# Nanobody design against a hemerythrin-like domain-containing protein

Target, a hemerythrin-like domain-containing protein from Ignavibacteriota: MSFINWNEKTTVAVEKIDSQHKTMVDIVNDLYESHSIYSKERIIEILHGLLEDLKFHFFTEEDYMKKYKFPGYISHKLEHDRFIRNFIDYIVKLESGDKEFDIDFLNSFRNWFINHLELNDKKCAIFIKEKEEECA

Starting nanobody, numbered sequentially along the chain: QVQLQESGGGLVQAGGSLRLSCAASGNKLILYDMGWYRQAPGKEREFVAGIEFPRTDYADSVKGRFTISRDNAKNTVYLQMNSLKPEDTAVYYCAARVYSDEPQYWGQGTQVTVSS

The predicted pose of the binder on its target:
Amino acid sequence: MSFINWNEKTTVAVEKIDSQHKTMVDIVNDLYESHSIYSKERIIEILHGLLEDLKFHFFTEEDYMKKYKFPGYISHKLEHDRFIRNFIDYIVKLESGDKEFDIDFLNSFRNWFINHLELNDKKCAIFIKEKEEECA
Amino acid sequence: QVQLQESGGGLVQAGGSLRLSCAASGNKLILYDMGWYRQAPGKEREFVAGIEFPRTDYADSVKGRFTISRDNAKNTVYLQMNSLKPEDTAVYYCAARVYSDEPQYWGQGTQVTVSS
Repeated sequence: MSFINWNEKTTVAVEKIDSQHKTMVDIVNDLYESHSIYSKERIIEILHGLLEDLKFHFFTEEDYMKKYKFPGYISHKLEHDRFIRNFIDYIVKLESGDKEFDIDFLNSFRNWFINHLELNDKKCAIFIKEKEEECA
Repeated sequence: QVQLQESGGGLVQAGGSLRLSCAASGNKLILYDMGWYRQAPGKEREFVAGIEFPRTDYADSVKGRFTISRDNAKNTVYLQMNSLKPEDTAVYYCAARVYSDEPQYWGQGTQVTVSS
């Protein structure tokens, strides 16, 4: 079994969002399986790419929320901003040598991702699909 | 510590265009919010454009004329300046910030002069 299982329970049935989720899941699963053979410099490079993917994904969700006036937009954005700050802080500490890469970071990412998906992204995706059907 | 170097400034006729570049070294730009600021003689430095990837923001005086963009692979931020006016004459600075409303890292600046 993968570190993050990608299946029907993790999809929200919005193609753009699901594609972005899958890309990030594949990166995190690769880090979990292979981090012991990667150099520190390679791990940091992968984390920079994951950060870029995460920022773009949060922008995509927030843009949908604004477009359709989703009532939870502000709280969603605050959660996104907090996660981004924590992620950047981790990368900076790895680069400075103040922290070593560890599995606890990956566990934290998985827990946040699954909870965020279940509590927020699924509600938003249902809302998006209903609004797009009304306009179709 | 990120180091920023601007280029692309110069003299241009009113109505013309310039493209400024800000090359970063020492760290990846994705870690920072990036901006362009400008300072005309005798005036305070003012915000021109910013990018909190992938969002962009602009001062009202340049909206529709200037475009900020970034190329993460080249670790570079750009400012495309179109329909230039004499009041756009200033030294333009690239700046980066982390967790702060105020920039922490600055380039040395590049002069833009728009003649009437």

Every structure and binding outcome here came from prediction, and none was measured.

Round 1. Binder Pro54, in CDR2, was changed to Asp. The variant was predicted to bind far less strongly than the starting design, which remained the template, the best design so far. Pro54 had rested against the helical target residues Phe56 and Phe59, whereas the variant could not be placed reliably. A carboxylate is a poor partner for aromatic rings, and losing proline may also have loosened the loop.

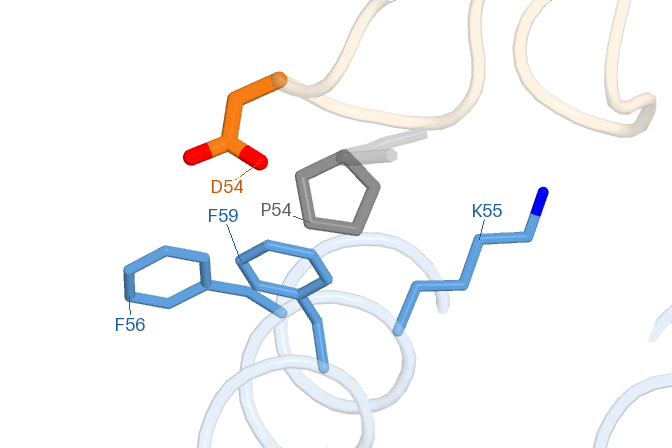
Binder Pro54 to Asp beside target Lys55, Phe56 and Phe59, with the old side chain gray, the new one orange and target residues blue. These views use one predicted model apiece and draw its polar contacts as dashes; the discussion ignores those that don't recur across predictions.

Round 2. The mutant combined Lys28 to Pro and Leu31 to Asp in CDR1 with Tyr99 to Phe in CDR3; predicted target binding was greatly diminished. In the template, Lys28 lay against target His48, Leu31 against target His48, Ile88 and Ile91, and Tyr99 against target Arg85, whose backbone it hydrogen-bonded. No dependable complex emerged. A charge beside the target's isoleucines was a plausible liability, but the replacements could not be judged separately. None was kept.

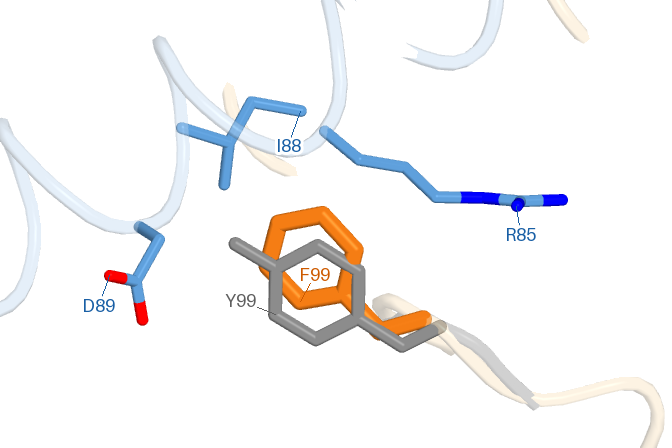
Binder Tyr99 to Phe near target Arg85, Ile88 and Asp89, with the variant laid onto the earlier design's pose.

Round 3. With Lys28 to Phe, Leu31 to Thr and Pro54 to Val, binding to the target was predicted to be severely impaired. The variant had no trustworthy placement, so its contacts were unknown. Threonine offered less nonpolar surface than leucine for target Ile88 and Ile91, and valine lacked the ring that had met target Phe56 and Phe59. Any of the replacements could have contributed, and the template stood.

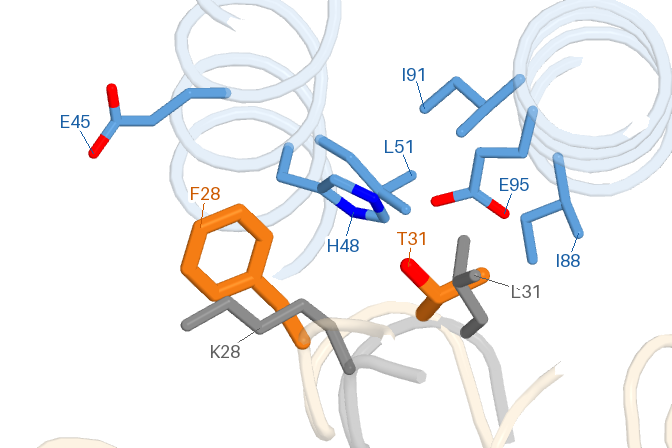
Binder Leu31 to Thr and Lys28 to Phe, with target Glu45, His48, Leu51, Ile88, Ile91 and Glu95.

Round 4. The Tyr99 to Val variant was predicted to bind more strongly, and it became the template. Tyrosine had contacted target Arg85; valine lay against target Asp81 and Ile84 and hydrogen-bonded to Arg85 through its own backbone. Binder Val98 now met target Arg85, binder Ser100 hydrogen-bonded to target Asp81, and binder Asn27 reached target Val92. Binder Ile30 lost its contact with target Leu51 and its backbone bond to target Lys55. The smaller residue seemed to let CDR3 settle differently along the helix.

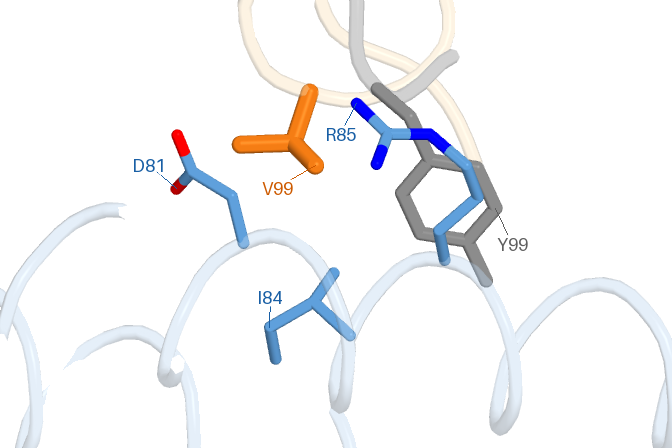
Binder Tyr99 to Val beside target Asp81, Ile84 and Arg85, with the old binder laid onto the new pose.

Round 5. The mutant carried Asp101 to Gly in CDR3; modelled target binding was sharply diminished. Aspartate had formed a salt bridge with target Arg85, while glycine made no consistent contact. Binder Val99 moved against Arg85 but lost its backbone bond to that residue and its contact with target Ile84. Removing the charge pair, perhaps along with added loop flexibility, likely unsettled CDR3. Asp101 was retained.

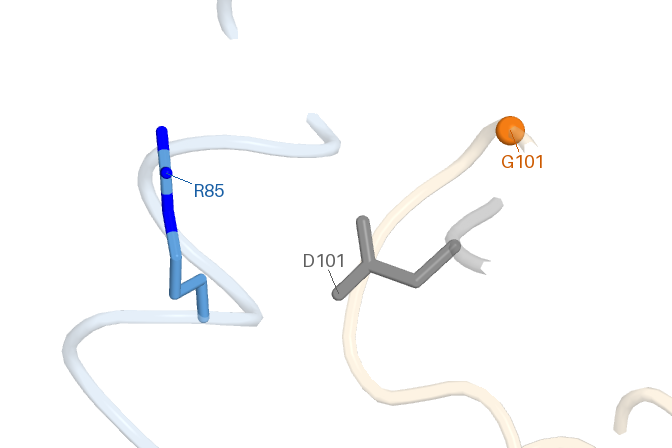
Binder Asp101 to Gly, with target Arg85.

Round 6. Under Ile30 to Ser, Tyr32 to His and Ser100 to Ile, predicted binding was heavily impaired. Binder Ile30 had lain against target His48 and Glu52, binder Tyr32 had only grazed target Lys55 and Val92, and binder Ser100 had hydrogen-bonded to target Asp81. The prediction settled on no reliable arrangement. Serine offered less bulk at position 30, and isoleucine had no hydroxyl at 100, but their shares in the loss were unresolved. The set was dropped.

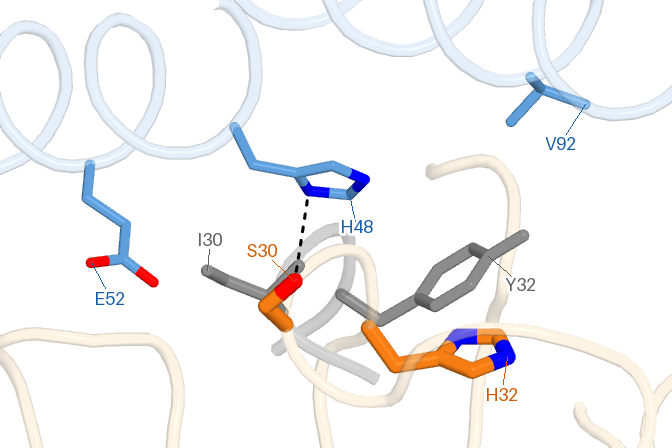
Binder Ile30 to Ser and Tyr32 to His, with target His48, Glu52 and Val92.

Round 7. The variant with Asn27 to Asp, Tyr32 to Trp and Ser100 to Val was expected to bind much less strongly and was discarded. Binder Asn27 had touched target Val92, whereas Asp27 sat near target Glu95, inviting repulsion. Trp32 found no lasting contact, and Val100 only brushed target Asp81 and Arg85, without serine's hydrogen bond. Binder Arg55 gained a salt bridge to target Glu62 but approached the positive target Lys77, while framework Arg70 lost its bridge to target Glu52. Several small penalties may have added up.

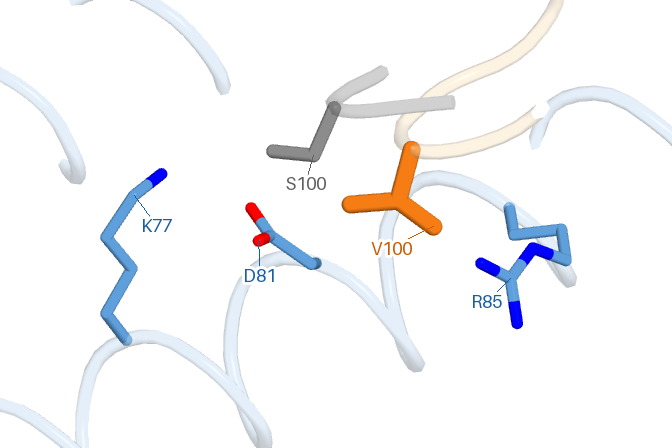
Binder Ser100 to Val, with target Lys77, Asp81 and Arg85.

Round 8. The mutant was Pro54 to Met; computed target binding was diminished, and proline stayed. Methionine still contacted target Phe56 and Phe59. Elsewhere, binder Arg70 lost its salt bridge to target Glu52, and binder Val99 its backbone bond to target Arg85, despite new hydrogen bonds from CDR1 to target Glu95 and Lys55. Nonpolar contact alone thus seemed insufficient at position 54, where proline's compact ring may have set the loop's shape.

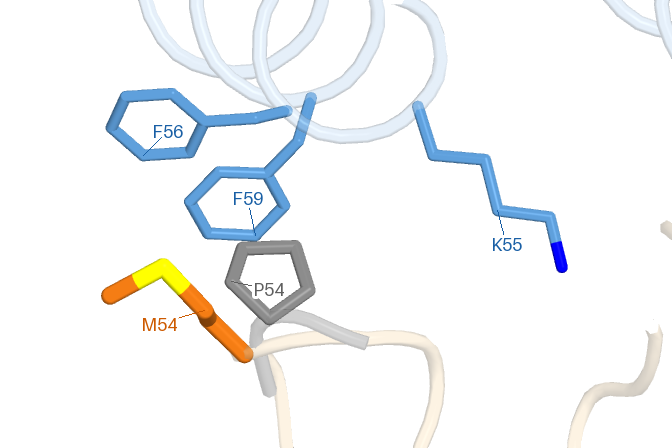
Binder Pro54 to Met, with target Lys55, Phe56 and Phe59.

Round 9. Binding under Asp101 to His was predicted to be impaired, so the template was unchanged. The salt bridge with target Arg85 gave way to a glancing contact. Binder Asn27 also left target Val92, and binder Arg55 came near the like-charged target Lys77. Histidine cost less than glycine had, but neither supplied a negative charge, which suggested that this arrangement of CDR3 relied on pairing with the arginine.

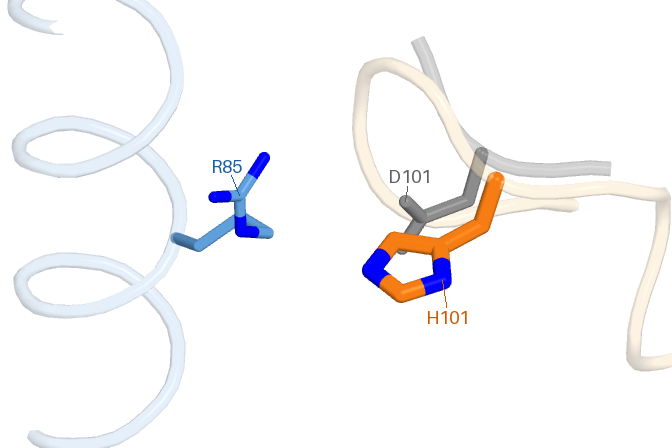
Binder Asp101 to His, with target Arg85.

Round 10. The Phe53 to His variant, altered in CDR2, was predicted to bind about as strongly as the template. Both residues lay against target Glu52. A flat ring of similar size apparently served equally well beside this glutamate, even when more polar. With no clear gain, Phe53 was kept.

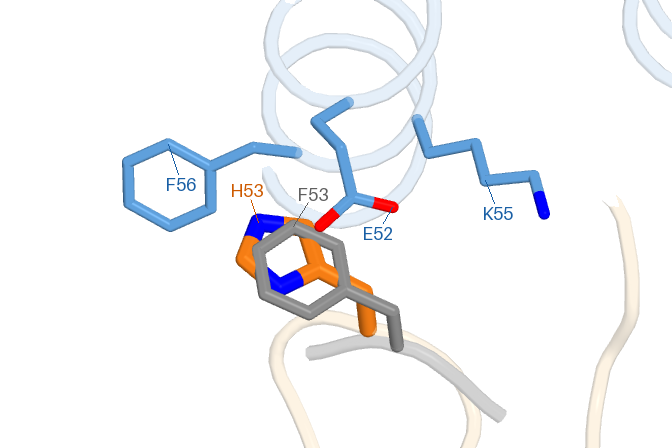
Binder Phe53 to His, with target Glu52, Lys55 and Phe56.

Round 11. The mutant combined Lys28 to His, Tyr32 to Trp and Pro54 to Ile; predicted target binding was greatly diminished. No credible complex was obtained. The replacements shortened the side chain facing target His48, enlarged a residue with only marginal contacts, and removed the proline from target Phe56 and Phe59. The earlier single replacements made the proline a reasonable suspect, though this round did not isolate it. The template stood.

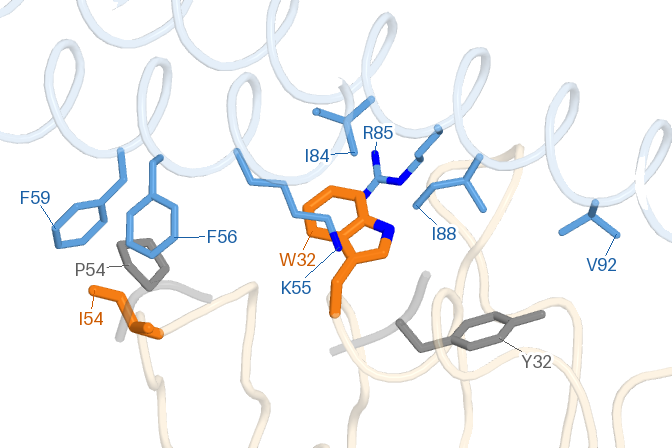
Binder Tyr32 to Trp and Pro54 to Ile, with target residues including Lys55, Phe56, Phe59, Ile88 and Val92.

Round 12. Under Arg55 to Val in CDR2, predicted binding was essentially preserved. Arginine had lain against target Phe59 with its charge near target Lys66. Valine kept the Phe59 contact and removed that unfavorable pairing, yet brought no clear benefit. The position appeared to need some nonpolar surface more than a particular charge. Arg55 remained in the template.

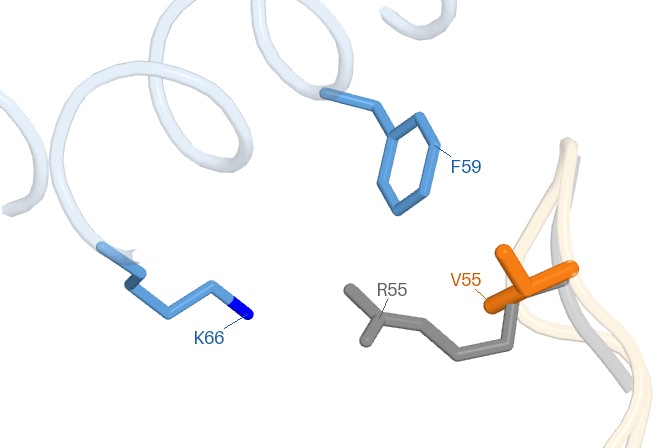
Binder Arg55 to Val, with target Phe59 and Lys66.

Round 13. The variant with Pro54 to Ser, Val98 to Leu and Val99 to Ile was computed to bind far less strongly and was not carried forward. In the template, binder Val98 met target Arg85, and binder Val99 met target Asp81 and Ile84. The variant could not be positioned with confidence. Both CDR3 replacements were conservative, whereas serine put a small polar group where proline had faced the target's phenylalanines. That made position 54 a likely but unproven cause.

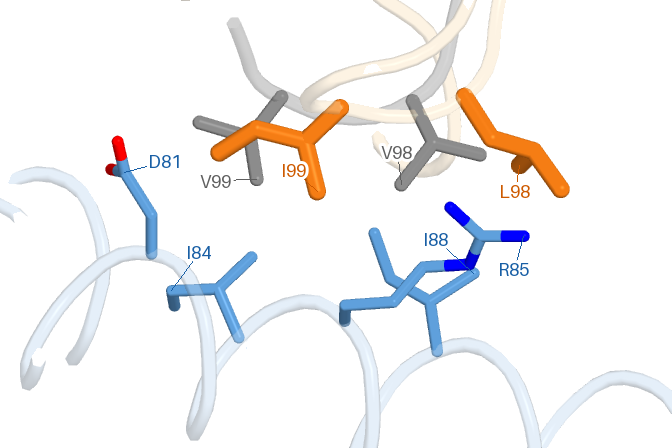
Binder Val99 to Ile and Val98 to Leu, with target Asp81, Ile84, Arg85 and Ile88.

Round 14. The mutant carried Ile30 to Thr in CDR1; predicted target binding was enhanced, and it became the template. Isoleucine had contacted target His48 and Glu52. Threonine kept Glu52 and made a backbone hydrogen bond to target Lys55, while binder Leu31 took up contact with target His48 and binder Asn27 left target Val92. A smaller, polar, still branched residue plausibly suited these polar neighbors. The backbone bond alone was not the explanation, since it had also appeared in rounds 7 to 9.

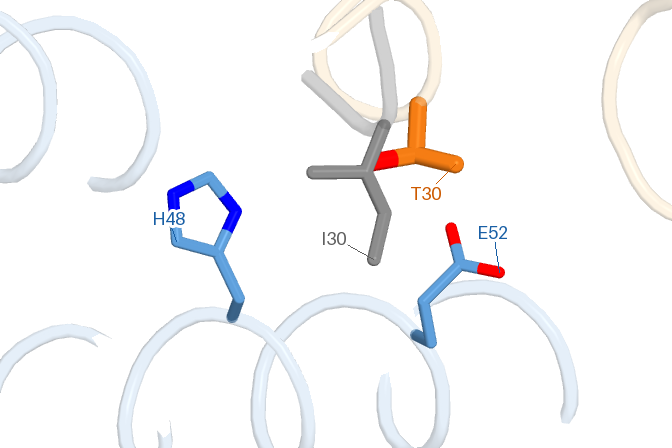
Binder Ile30 to Thr, with target His48 and Glu52.

Round 15. With Lys28 to Arg, Val98 to Leu and Val99 to Phe, modelled binding was improved, and all three entered the template. Binder Arg28 kept target His48 and also reached target Glu45, an acidic partner suited to its charge. Leu98 gave up target Arg85 and only skimmed target Ile88. Phe99 lay against Arg85 and Ile88, leaving valine's contacts with target Asp81 and Ile84 and its backbone bond. Binder Thr30 and Asn72 gained hydrogen bonds to target His48 and Glu52, respectively. The gain came even though binder Ser100 lost its bond to target Asp81 and binder Asp101 its bridge to Arg85. No single replacement could be credited.

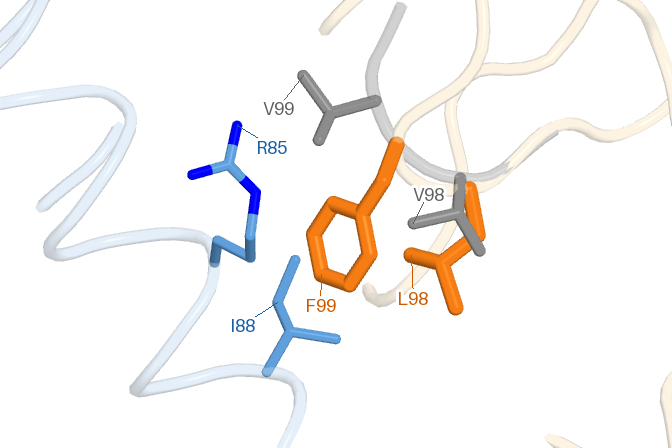
Binder Val99 to Phe and Val98 to Leu beside target Arg85 and Ile88, with the old binder laid onto the new pose.

Round 16. The Pro54 to Leu variant was expected to bind much less strongly and was set aside. Leucine still touched target Phe56 and Phe59, but binder Phe53 shifted from target Glu52 toward Phe59. The hydrogen bond from binder Thr30 to target His48 and the salt bridge from binder Arg70 to target Glu52 disappeared. As with methionine, a larger nonpolar residue seemed to keep the local contact while disturbing the wider fit.

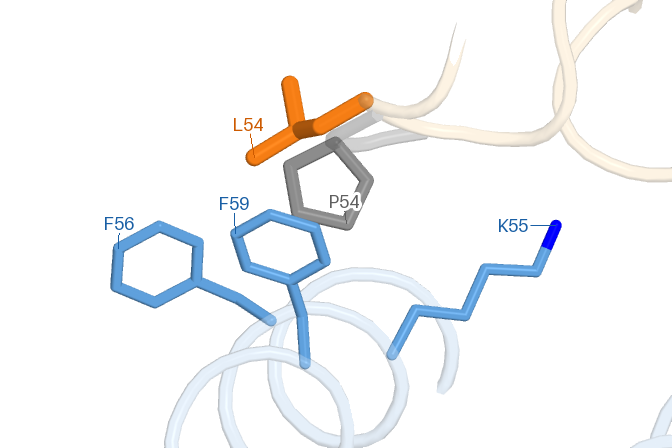
Binder Pro54 to Leu, with target Lys55, Phe56 and Phe59.

Round 17. The mutant combined Phe53 to Ile, Pro54 to Val and Arg55 to Glu; computed target binding was severely diminished. This CDR2 stretch had covered target Glu52, Lys55, Phe56 and Phe59, and the variant yielded no convincing complex. Glutamate might in principle have paired with target Lys66, but any such benefit could not be seen alongside the loss of both rings. The template was retained.

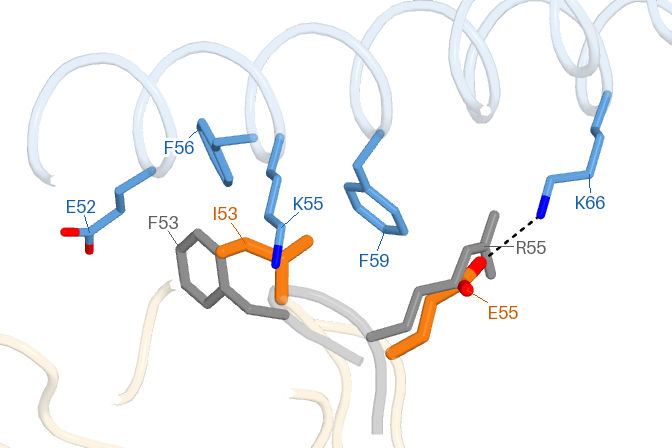
Binder Phe53 to Ile and Arg55 to Glu, with target Glu52, Lys55, Phe56, Phe59 and Lys66.

The best design came from round 15 and differed from the start by Lys28 to Arg, Ile30 to Thr, Val98 to Leu and Tyr99 to Phe. Its interface was modelled with confidence, and it was predicted to bind far better than the starting nanobody.

Final sequence: QVQLQESGGGLVQAGGSLRLSCAASGNRLTLYDMGWYRQAPGKEREFVAGIEFPRTDYADSVKGRFTISRDNAKNTVYLQMNSLKPEDTAVYYCAARLFSDEPQYWGQGTQVTVSS

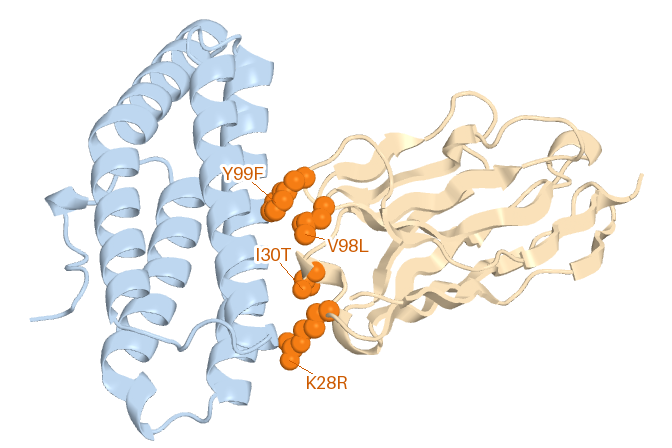
The whole final complex, with the target pale blue, the binder pale orange and the side chains that differ from the start as orange spheres.

For this helical surface, the predictions favored proline at binder position 54, against target Phe56 and Phe59. Every variant lacking it fared worse, including those with nonpolar substitutes. Its neighbors were more tolerant: position 53 accepted Phe or His beside target Glu52, and position 55 accepted Arg or Val against target Phe59.

In CDR1, the predictions favored Thr over Ile at position 30, among target His48, Glu52 and Lys55. The best design also held a long, positive Arg28 toward target Glu45 and His48, and a nonpolar Leu31 against target Ile88 and Ile91, though neither position was tested alone. Framework Arg70 and Asn72 supplied a salt bridge and a hydrogen bond to target Glu52.

In CDR3, the predictions favored a nonpolar residue at position 99 near target Arg85: Val with Asp101 pairing to that arginine, or Phe reaching target Ile88 in the company of Arg28 and Leu98. They argued against replacing Pro54 and against removing the charge of Asp101 while it bridges Arg85. With less certainty, since the replacements came in groups, they also disfavored polar residues at position 31, tryptophan at 32 and an acid at 27 near target Glu95.